Side-chain replacements in a minibinder against ribosomal protein bL25

This site on the large ribosomal subunit protein bL25 from Flexistipes mixes aromatic and aliphatic side chains with charged groups and exposed backbone. A binder must cover the nonpolar patches while supplying partners for the polar groups it takes out of water.

Target sequence: MLETVKWEAIPREDMTKGQLKDNRENGMIPAVVSSRGKESTSLFVKLSDLQRRPYGNFIVDLVFPNKKKPINCFLKNIQFSHVGYKILHVDFQELTKGQEVDIEIPLRLTGEPVGLDKGGIVNQLIDSVMIRTLPRHLPEKFEMDISHLDVNDSIDITELELPDEITLLDPTEGTVASIIVPKEEPLEPETEEEEEELEEEEAESEESSEEEKE

Starting binder, a helical protein of 70 residues: GYSEEELKERLRQQIKVLEDYLGKPLSKKEEDRIIDEAMRLMQLFGFSPNQALKYLLPEAYEEYRESINQ

Predicted complex (target, then binder):
């Protein structure tokens, strides 16, 4: 079952861009909750709650002061600024019993592939999938076993087994993961730099030269 | 879902793949910095590991994806 958090939801009215900026500076992030067949609800959420959220998917109970029941939803999208990694706006999607939702589910690889013994590494090209299902069928994650993969073997998304209640939306084709052998590098720069520094330190233990400082 | 250590290991594996497209190898300090920044992007903005690496290493990621789509 997905982890559930309770977050305070503060109703918001129509505001100017300057008023929204002031609220962000005070740790109040503009958000909306969308529901199929209903008007969206505008709110603020605390930046501190967003920063402490669980990794991966989770369920949010948005607690409004003017509602008796929280709105059960999930975090659908975050808009951010490249400058200072600021969160600008958050979209939530309400989870309504009997109504299908589209949600991105992480795809996890399990098992140790045979190809690792031969110097292979795992290249995972698809790390999440978009699905459509009812809220009661939401998985936390999908797993695909790659224990049987040798070097140059791959596993395709069509090999992902899904319950009948879950519809795969995207991607419907393509390689999930492959076992590849990286190009062998003769030397790593960090290793060479460390050996050179140690040799320079020994040679300079008697007399130092400012010309060799970095 | 994921532990912090599982996510960091996933990132390390994918960075090894991307190194072939960077033009030079990464030092351990550079790798650790990229991993830490990717973890911040994942925590703050909900990026997947691949989305975080695409954001941080866009040129290498584009070359990598073009090589696969051939």
């Amino acid at each position: 079952m997905l982890e559930t958090v309770k977050w305070e939801a503060i109703p918001r009215e129509d505001m100017t861009k300057g008023q929204l900026k002031d609220n962000r500076e005070n740790g109040m992030i503009p958000a909306v909750v969308s529901s199929r067949g209903k008007e969206s609800t505008s709110l603020f959420v605390k930046l501190s709650d967003l920063q402490r959220r669980p990794y991966g998917n989770f369920i949010v109970d948005l607690v409004f002061p003017n509602k008796k029941k929280p709105i059960n939803c999930f975090l659908k999208n975050i808009q951010f600024s490249h400058v200072g990694y600021k969160i600008l706006h958050v979209d939530f999607q309400e989870l309504t019993k009997g109504q299908e939702v589209d949600i991105e589910i992480p795809l996890r690889l399990t098992g140790e592939p045979v190809g690792l013994d031969k110097g292979g590494i795992v290249n995972q090209l698809i790390d999440s999938v978009m699905i459509r299902t009812l809220p009661r069928h939401l998985p936390e994650k999908f797993e695909m076993d790659i224990s049987h993969l040798d070097v140059n073997d791959s596993i395709d998304i069509t090999e992902l087994e899904l319950p009948d209640e879950i519809t795969l939306l995207d991607p419907t084709e393509g390689t999930v993961a492959s076992i590849i052998v990286p190009k062998e590098e003769p030397l790593e720069p960090e290793t060479e730099e460390e050996e050179e520094e140690l040799e320079e330190e020994e040679a300079e233990s008697e007399e130092s030269s400012e010309e060799e400082k970095e | 879902g994921y532990s912090e250590e599982e996510l960091k290991e996933r990132l390390r594996q994918q960075i090894k793949v991307l190194e072939d497209y960077l033009g030079k190898p990464l030092s351990k300090k550079e790798e650790d910095r990229i991993i830490d920044e990717a973890m911040r992007l994942m925590q703050l903005f909900g990026f997947s590991p691949n989305q975080a690496l695409k954001y941080l290493l866009p040129e290498a990621y584009e070359e990598y994806r073009e090589s696969i789509n051939q």

All structures and binding changes described here are computed rather than measured. Each mutant is compared with its parent, the best design up to that point.

The first mutant has serine in place of Val17, histidine in place of Lys28 and aspartate in place of Gln43. It is predicted to be a far weaker binder than the parent, which is kept. Val17, in helix 1, normally rests against target Ile121 and Ile180. In helix 2, Gln43 hydrogen-bonds to the target backbone, while Lys28 has no lasting contact. The mutant cannot be placed reliably, so the cause is unresolved.

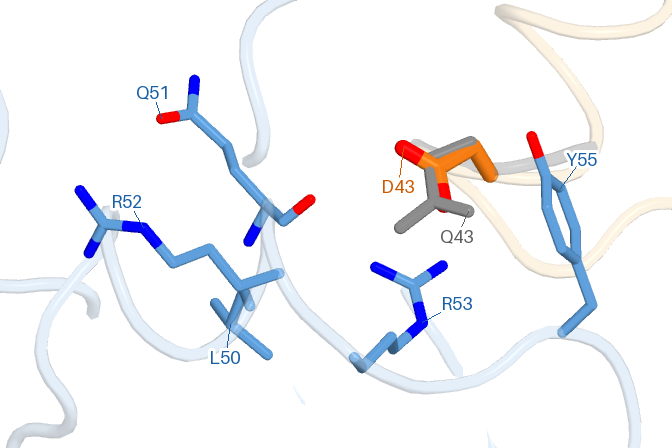
Aspartate (orange) in place of Gln43 (gray), overlaid on the parent's pose, with target Gln51, Arg53 and Tyr55 (blue). In every panel, a dashed line is a polar contact in that particular model; only those that persist from model to model count as bonds in the text.

With arginine in place of Gln43, predicted binding improves, and this mutant becomes the parent. Arginine gives up glutamine's hydrogen bond to the backbone of target Gln51 but adds bonds to target Tyr55 and the backbone of target Arg53. Its longer reach and multiple donors probably suit this loop.

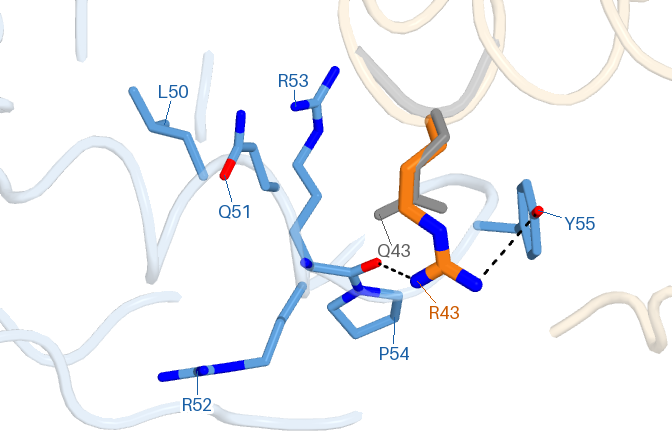
Arginine in place of Gln43, with target Gln51, Arg53 and Tyr55.

Given threonine in place of Glu4, arginine in place of Ser48 and tyrosine in place of Asn50, the binder is expected to hold the target far more loosely, and the parent stays. Glu4 is peripheral, but loop residue Ser48 and helix 3 residue Asn50 both engage target Asp127, and Asn50 also bonds to the backbone of target Gln124 and Leu125. Larger side chains may disrupt this network, although no dependable pose emerges to show it.

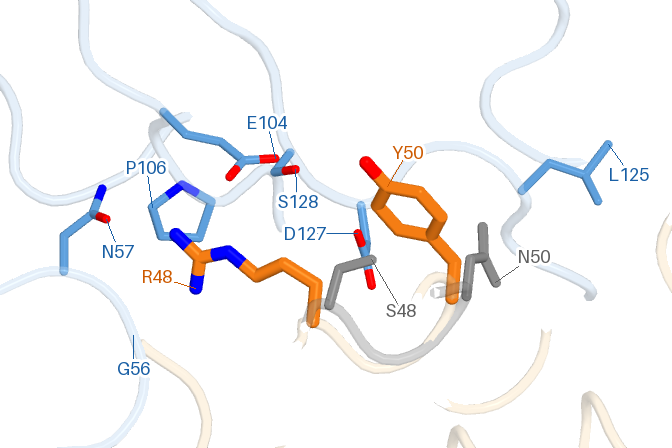
Tyrosine in place of Asn50 and arginine in place of Ser48, with target Leu125, Asp127 and Ser128.

Carrying glutamine in place of Val17 and valine in place of Arg65, the design is predicted to be a much weaker binder and is dropped. Valine 17 packs against target Ile121, Asn123 and Ile180, whereas glutamine only grazes the last of these, and contacts near the binder's N-terminus also disappear. A polar amide plausibly fits this largely nonpolar patch poorly, but the helix 4 replacement at position 65 may contribute.

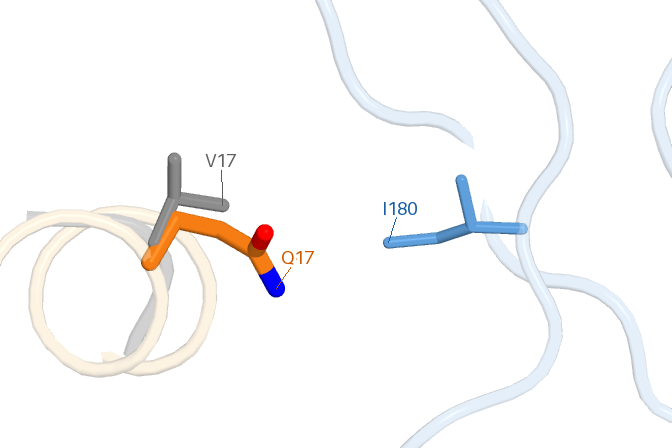
Glutamine in place of Val17 near target Ile180, with the parent overlaid on the mutant's pose.

Glutamate in place of Leu44 severely impairs modelled binding and is not retained. This helix 2 leucine lies against target Gln51, and its backbone bonds to target Arg53. The mutant's placement is uncertain, but partly burying a carboxylate may cost more than the nearby arginine repays.

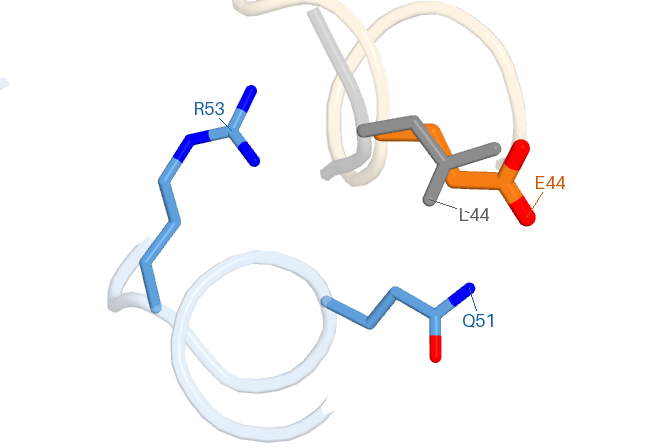
Glutamate in place of Leu44, with target Gln51 and Arg53.

With lysine in place of Pro25 and tryptophan in place of Tyr64, the binder is predicted to grip more tightly, and both replacements carry forward. The lysine gives a previously unengaged loop position a salt bridge to target Glu185. In helix 4, tryptophan loses tyrosine's hydrogen bond to target Asn123 but extends its packing to target Leu125, whose backbone now bonds to binder Arg65. Either the charge pair or the broader ring could explain the gain.

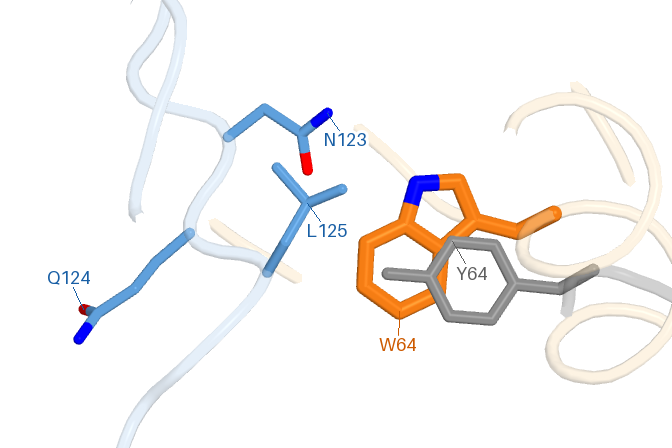
Tryptophan in place of Tyr64, with target Asn123, Gln124 and Leu125.

A mutant with lysine in place of Gln14, phenylalanine in place of Ser48 and valine in place of Ile68 is computed to be a weaker binder and is set aside. Lysine preserves the helix 1 hydrogen bonds to target Asn123 and Gln124. Phenylalanine trades serine's bond to target Asp127 for packing, while the shorter valine in helix 4 scarcely reaches target Leu125. Both losses may matter, but no replacement is isolated.

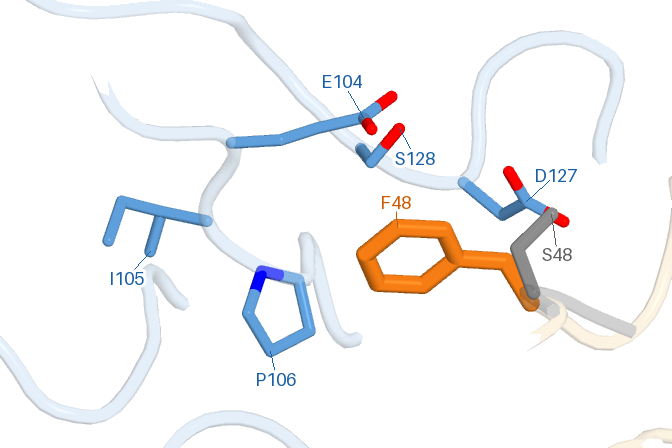
Phenylalanine in place of Ser48, with target Glu104, Pro106, Asp127 and Ser128.

Threonine in place of Asp20, proline in place of Leu41 and isoleucine in place of Leu44 leave predicted binding essentially unchanged, so the parent remains. Position 20, in helix 1, shifts from target Lys183 to target Ile180 and Pro182. Proline still meets target Tyr85, despite its tendency to strain helices, and isoleucine keeps the backbone bond to target Arg53 while reaching target Ile87. Gains and losses may cancel.

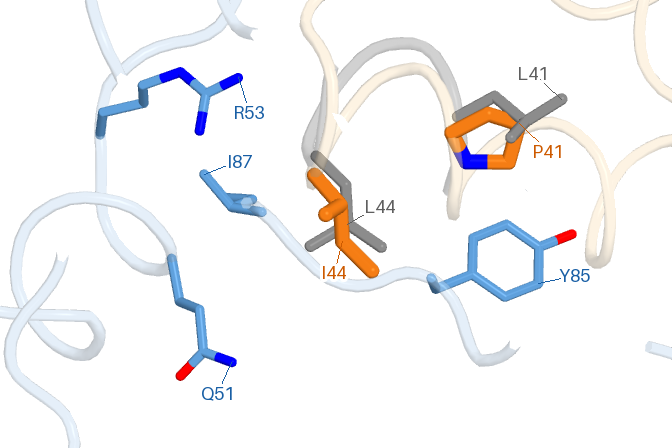
Isoleucine in place of Leu44 and proline in place of Leu41, with target Arg53, Tyr85 and Ile87.

With methionine in place of Lys24, the binder is expected to hold on about as tightly as the parent, which is kept. Neither side chain at this loop position contacts the target consistently, and contacts elsewhere rearrange without evident net effect.

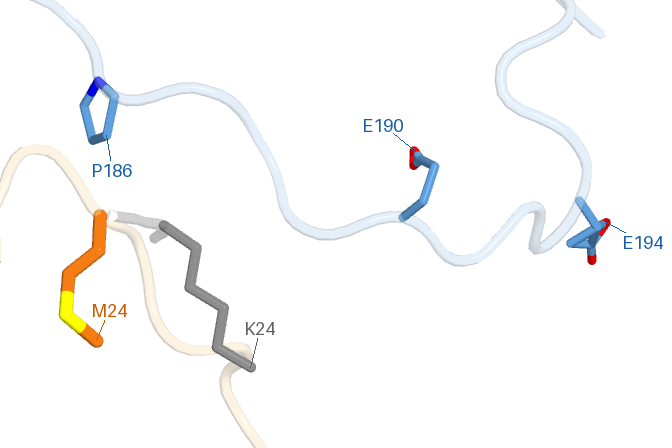
Methionine in place of Lys24, with target Pro186, Glu190 and Glu194.

Carrying phenylalanine in place of both Gly1 and Arg10, and asparagine in place of Gln13, the design is predicted to be a far weaker binder and is discarded. The N-terminus exchanges a backbone bond to target Glu140 for packing against target Pro106 and Lys141. In helix 1, Phe10 cannot reproduce arginine's salt bridge to target Asp127 or its hydrogen bond to target Gln124, while position 13 loses only marginal contact. The missing polar interactions are a likely cause.

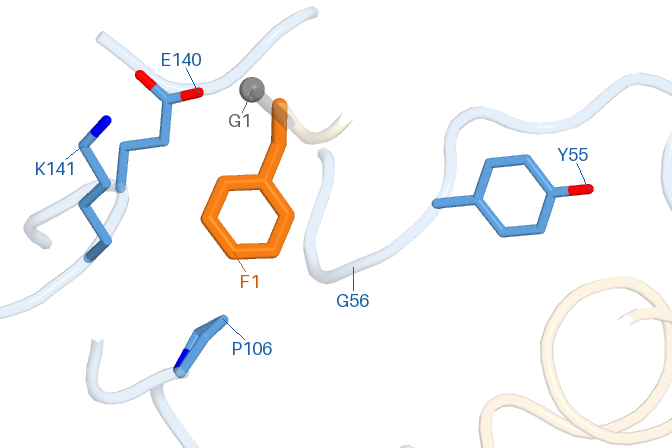
Phenylalanine in place of Gly1, with target Pro106, Glu140 and Lys141.

Tyrosine in place of both Glu4 and Phe45, with histidine in place of Lys25, impairs computed binding, and the parent stands. Tyr4 makes no persistent contact, and His25 forfeits the salt bridge to target Glu185. In helix 2, Tyr45 still meets target Phe80 and Tyr85 but leaves target Ile87. The lost charge pair, the added hydroxyl in a hydrophobic cluster, or both may be responsible.

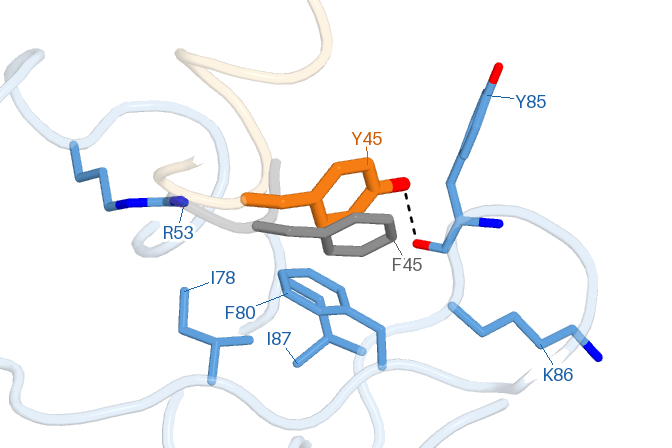
Tyrosine in place of Phe45, with target Ile78, Phe80, Tyr85 and Ile87.

Given arginine in place of Leu44, the binder is predicted to hold much more loosely, and leucine is kept. Arginine retains the backbone bond to target Arg53 but packs against target Phe80 instead of Gln51. Meanwhile, binder Leu41 loses target Tyr85 and binder Phe45 loses target Ile87. Together with the glutamate result, this suggests that either charge is poorly tolerated beside the hydrophobic cluster.

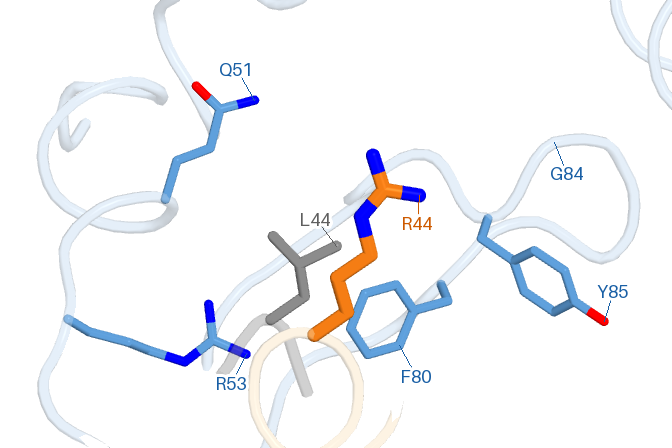
Arginine in place of Leu44, with target Gln51, Arg53, Phe80 and Tyr85.

A mutant with threonine in place of Gln13, histidine in place of Asp20 and alanine in place of Ser67 is modelled as a stronger binder and becomes the parent. Histidine leaves aspartate's partner, target Lys183, to lie against target Ile180 and Pro182, while Thr13 and Ala67 make little or no contact. Binder Tyr21 and Trp64 gain interactions as Gln14 loses its hydrogen bonds. Better packing may help, but Thr20 reaches the same patch in an earlier mutant without net benefit, so these contacts are an incomplete explanation.

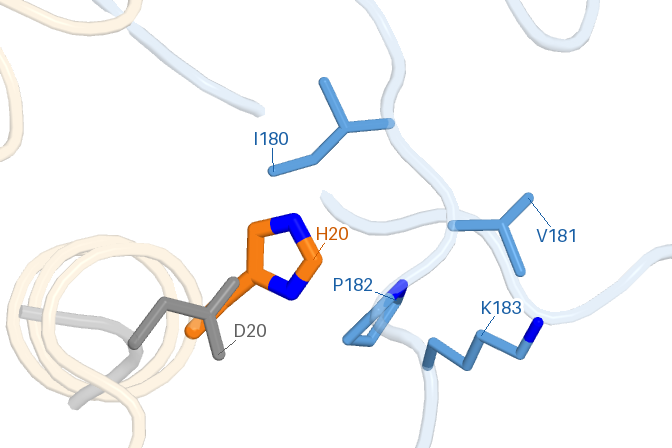
Histidine in place of Asp20, with target Ile180, Pro182 and Lys183.

Isoleucine in place of Leu7, lysine in place of Gln14 and proline in place of Phe45 greatly impair predicted binding, and none is retained. Ile7, in helix 1, still touches target Tyr55. Proline abandons target Phe80, Tyr85 and Ile87 and may distort helix 2, while binder Arg10 loses target Gln124 and Asp127. With both regions disturbed, the decline cannot be assigned to one replacement.

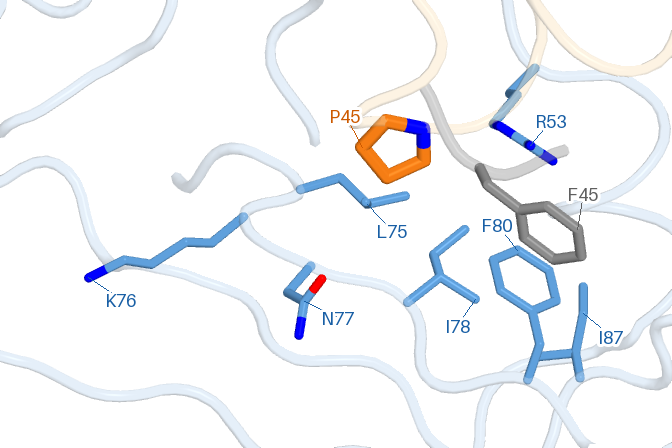
Proline in place of Phe45, with target Leu75, Asn77, Ile78 and Phe80.

With only lysine in place of Gln14, the binder is expected to hold far more loosely than the parent, which is kept. Lysine forms a salt bridge to target Asp127 and bonds to the backbone of target Gln124, yet binder Arg10, Asn50 and Trp64 each lose an interaction with that glutamine. It appears to compete with an existing network, and may also have burdened the earlier mutants containing it.

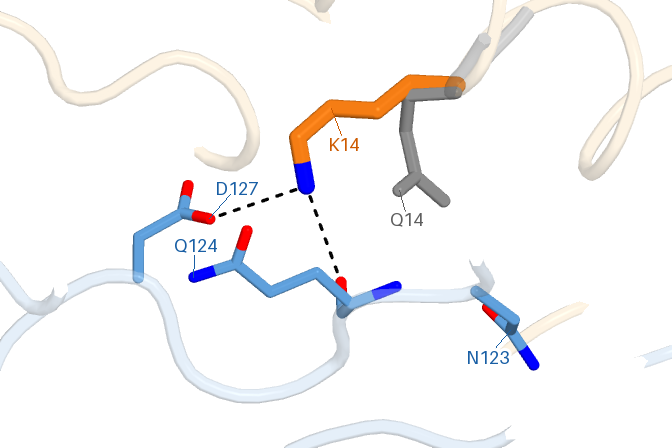
Lysine in place of Gln14, with target Asn123, Gln124 and Asp127.

The best design overall carries Thr13, His20, Lys25, Arg43, Trp64 and Ala67. Its interface is modelled with confidence, and it is predicted to bind far better than the starting design.

Final sequence: GYSEEELKERLRTQIKVLEHYLGKKLSKKEEDRIIDEAMRLMRLFGFSPNQALKYLLPEAYEEWREAINQ

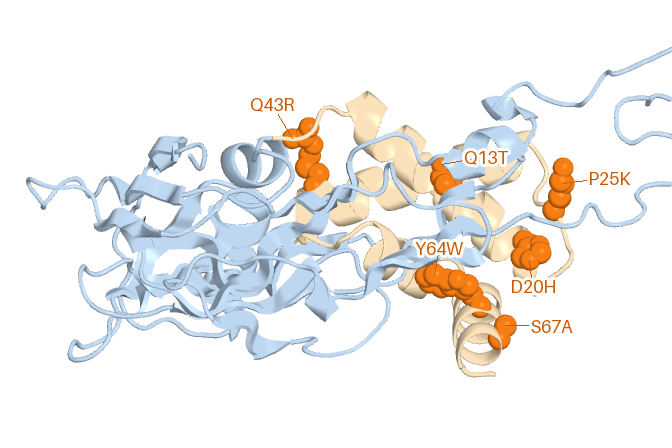
The final complex, with the target pale blue, the binder pale orange and side chains that differ from the start as orange spheres.

The predictions favor a binder that covers both hydrophobic patches, with Phe45 against target Ile78, Phe80, Tyr85 and Ile87, an aliphatic neighbor at position 44, and a compact nonpolar residue such as Val17 against target Ile121 and Ile180. Along target Gln124 to Asp127, they favor keeping the polar network of binder Arg10, Ser48 and Asn50. Arginine at binder position 43, bonding to target Arg53, is the only individually isolated gain, whereas Trp64, Lys25 and His20 are supported only in combinations. The clearest things to avoid in the binder are a charge at position 44 and lysine at 14. Combined mutants also argue, less directly, against polar residues at 17, bulky ones at 48 and 50, and replacing Arg10 or Phe45.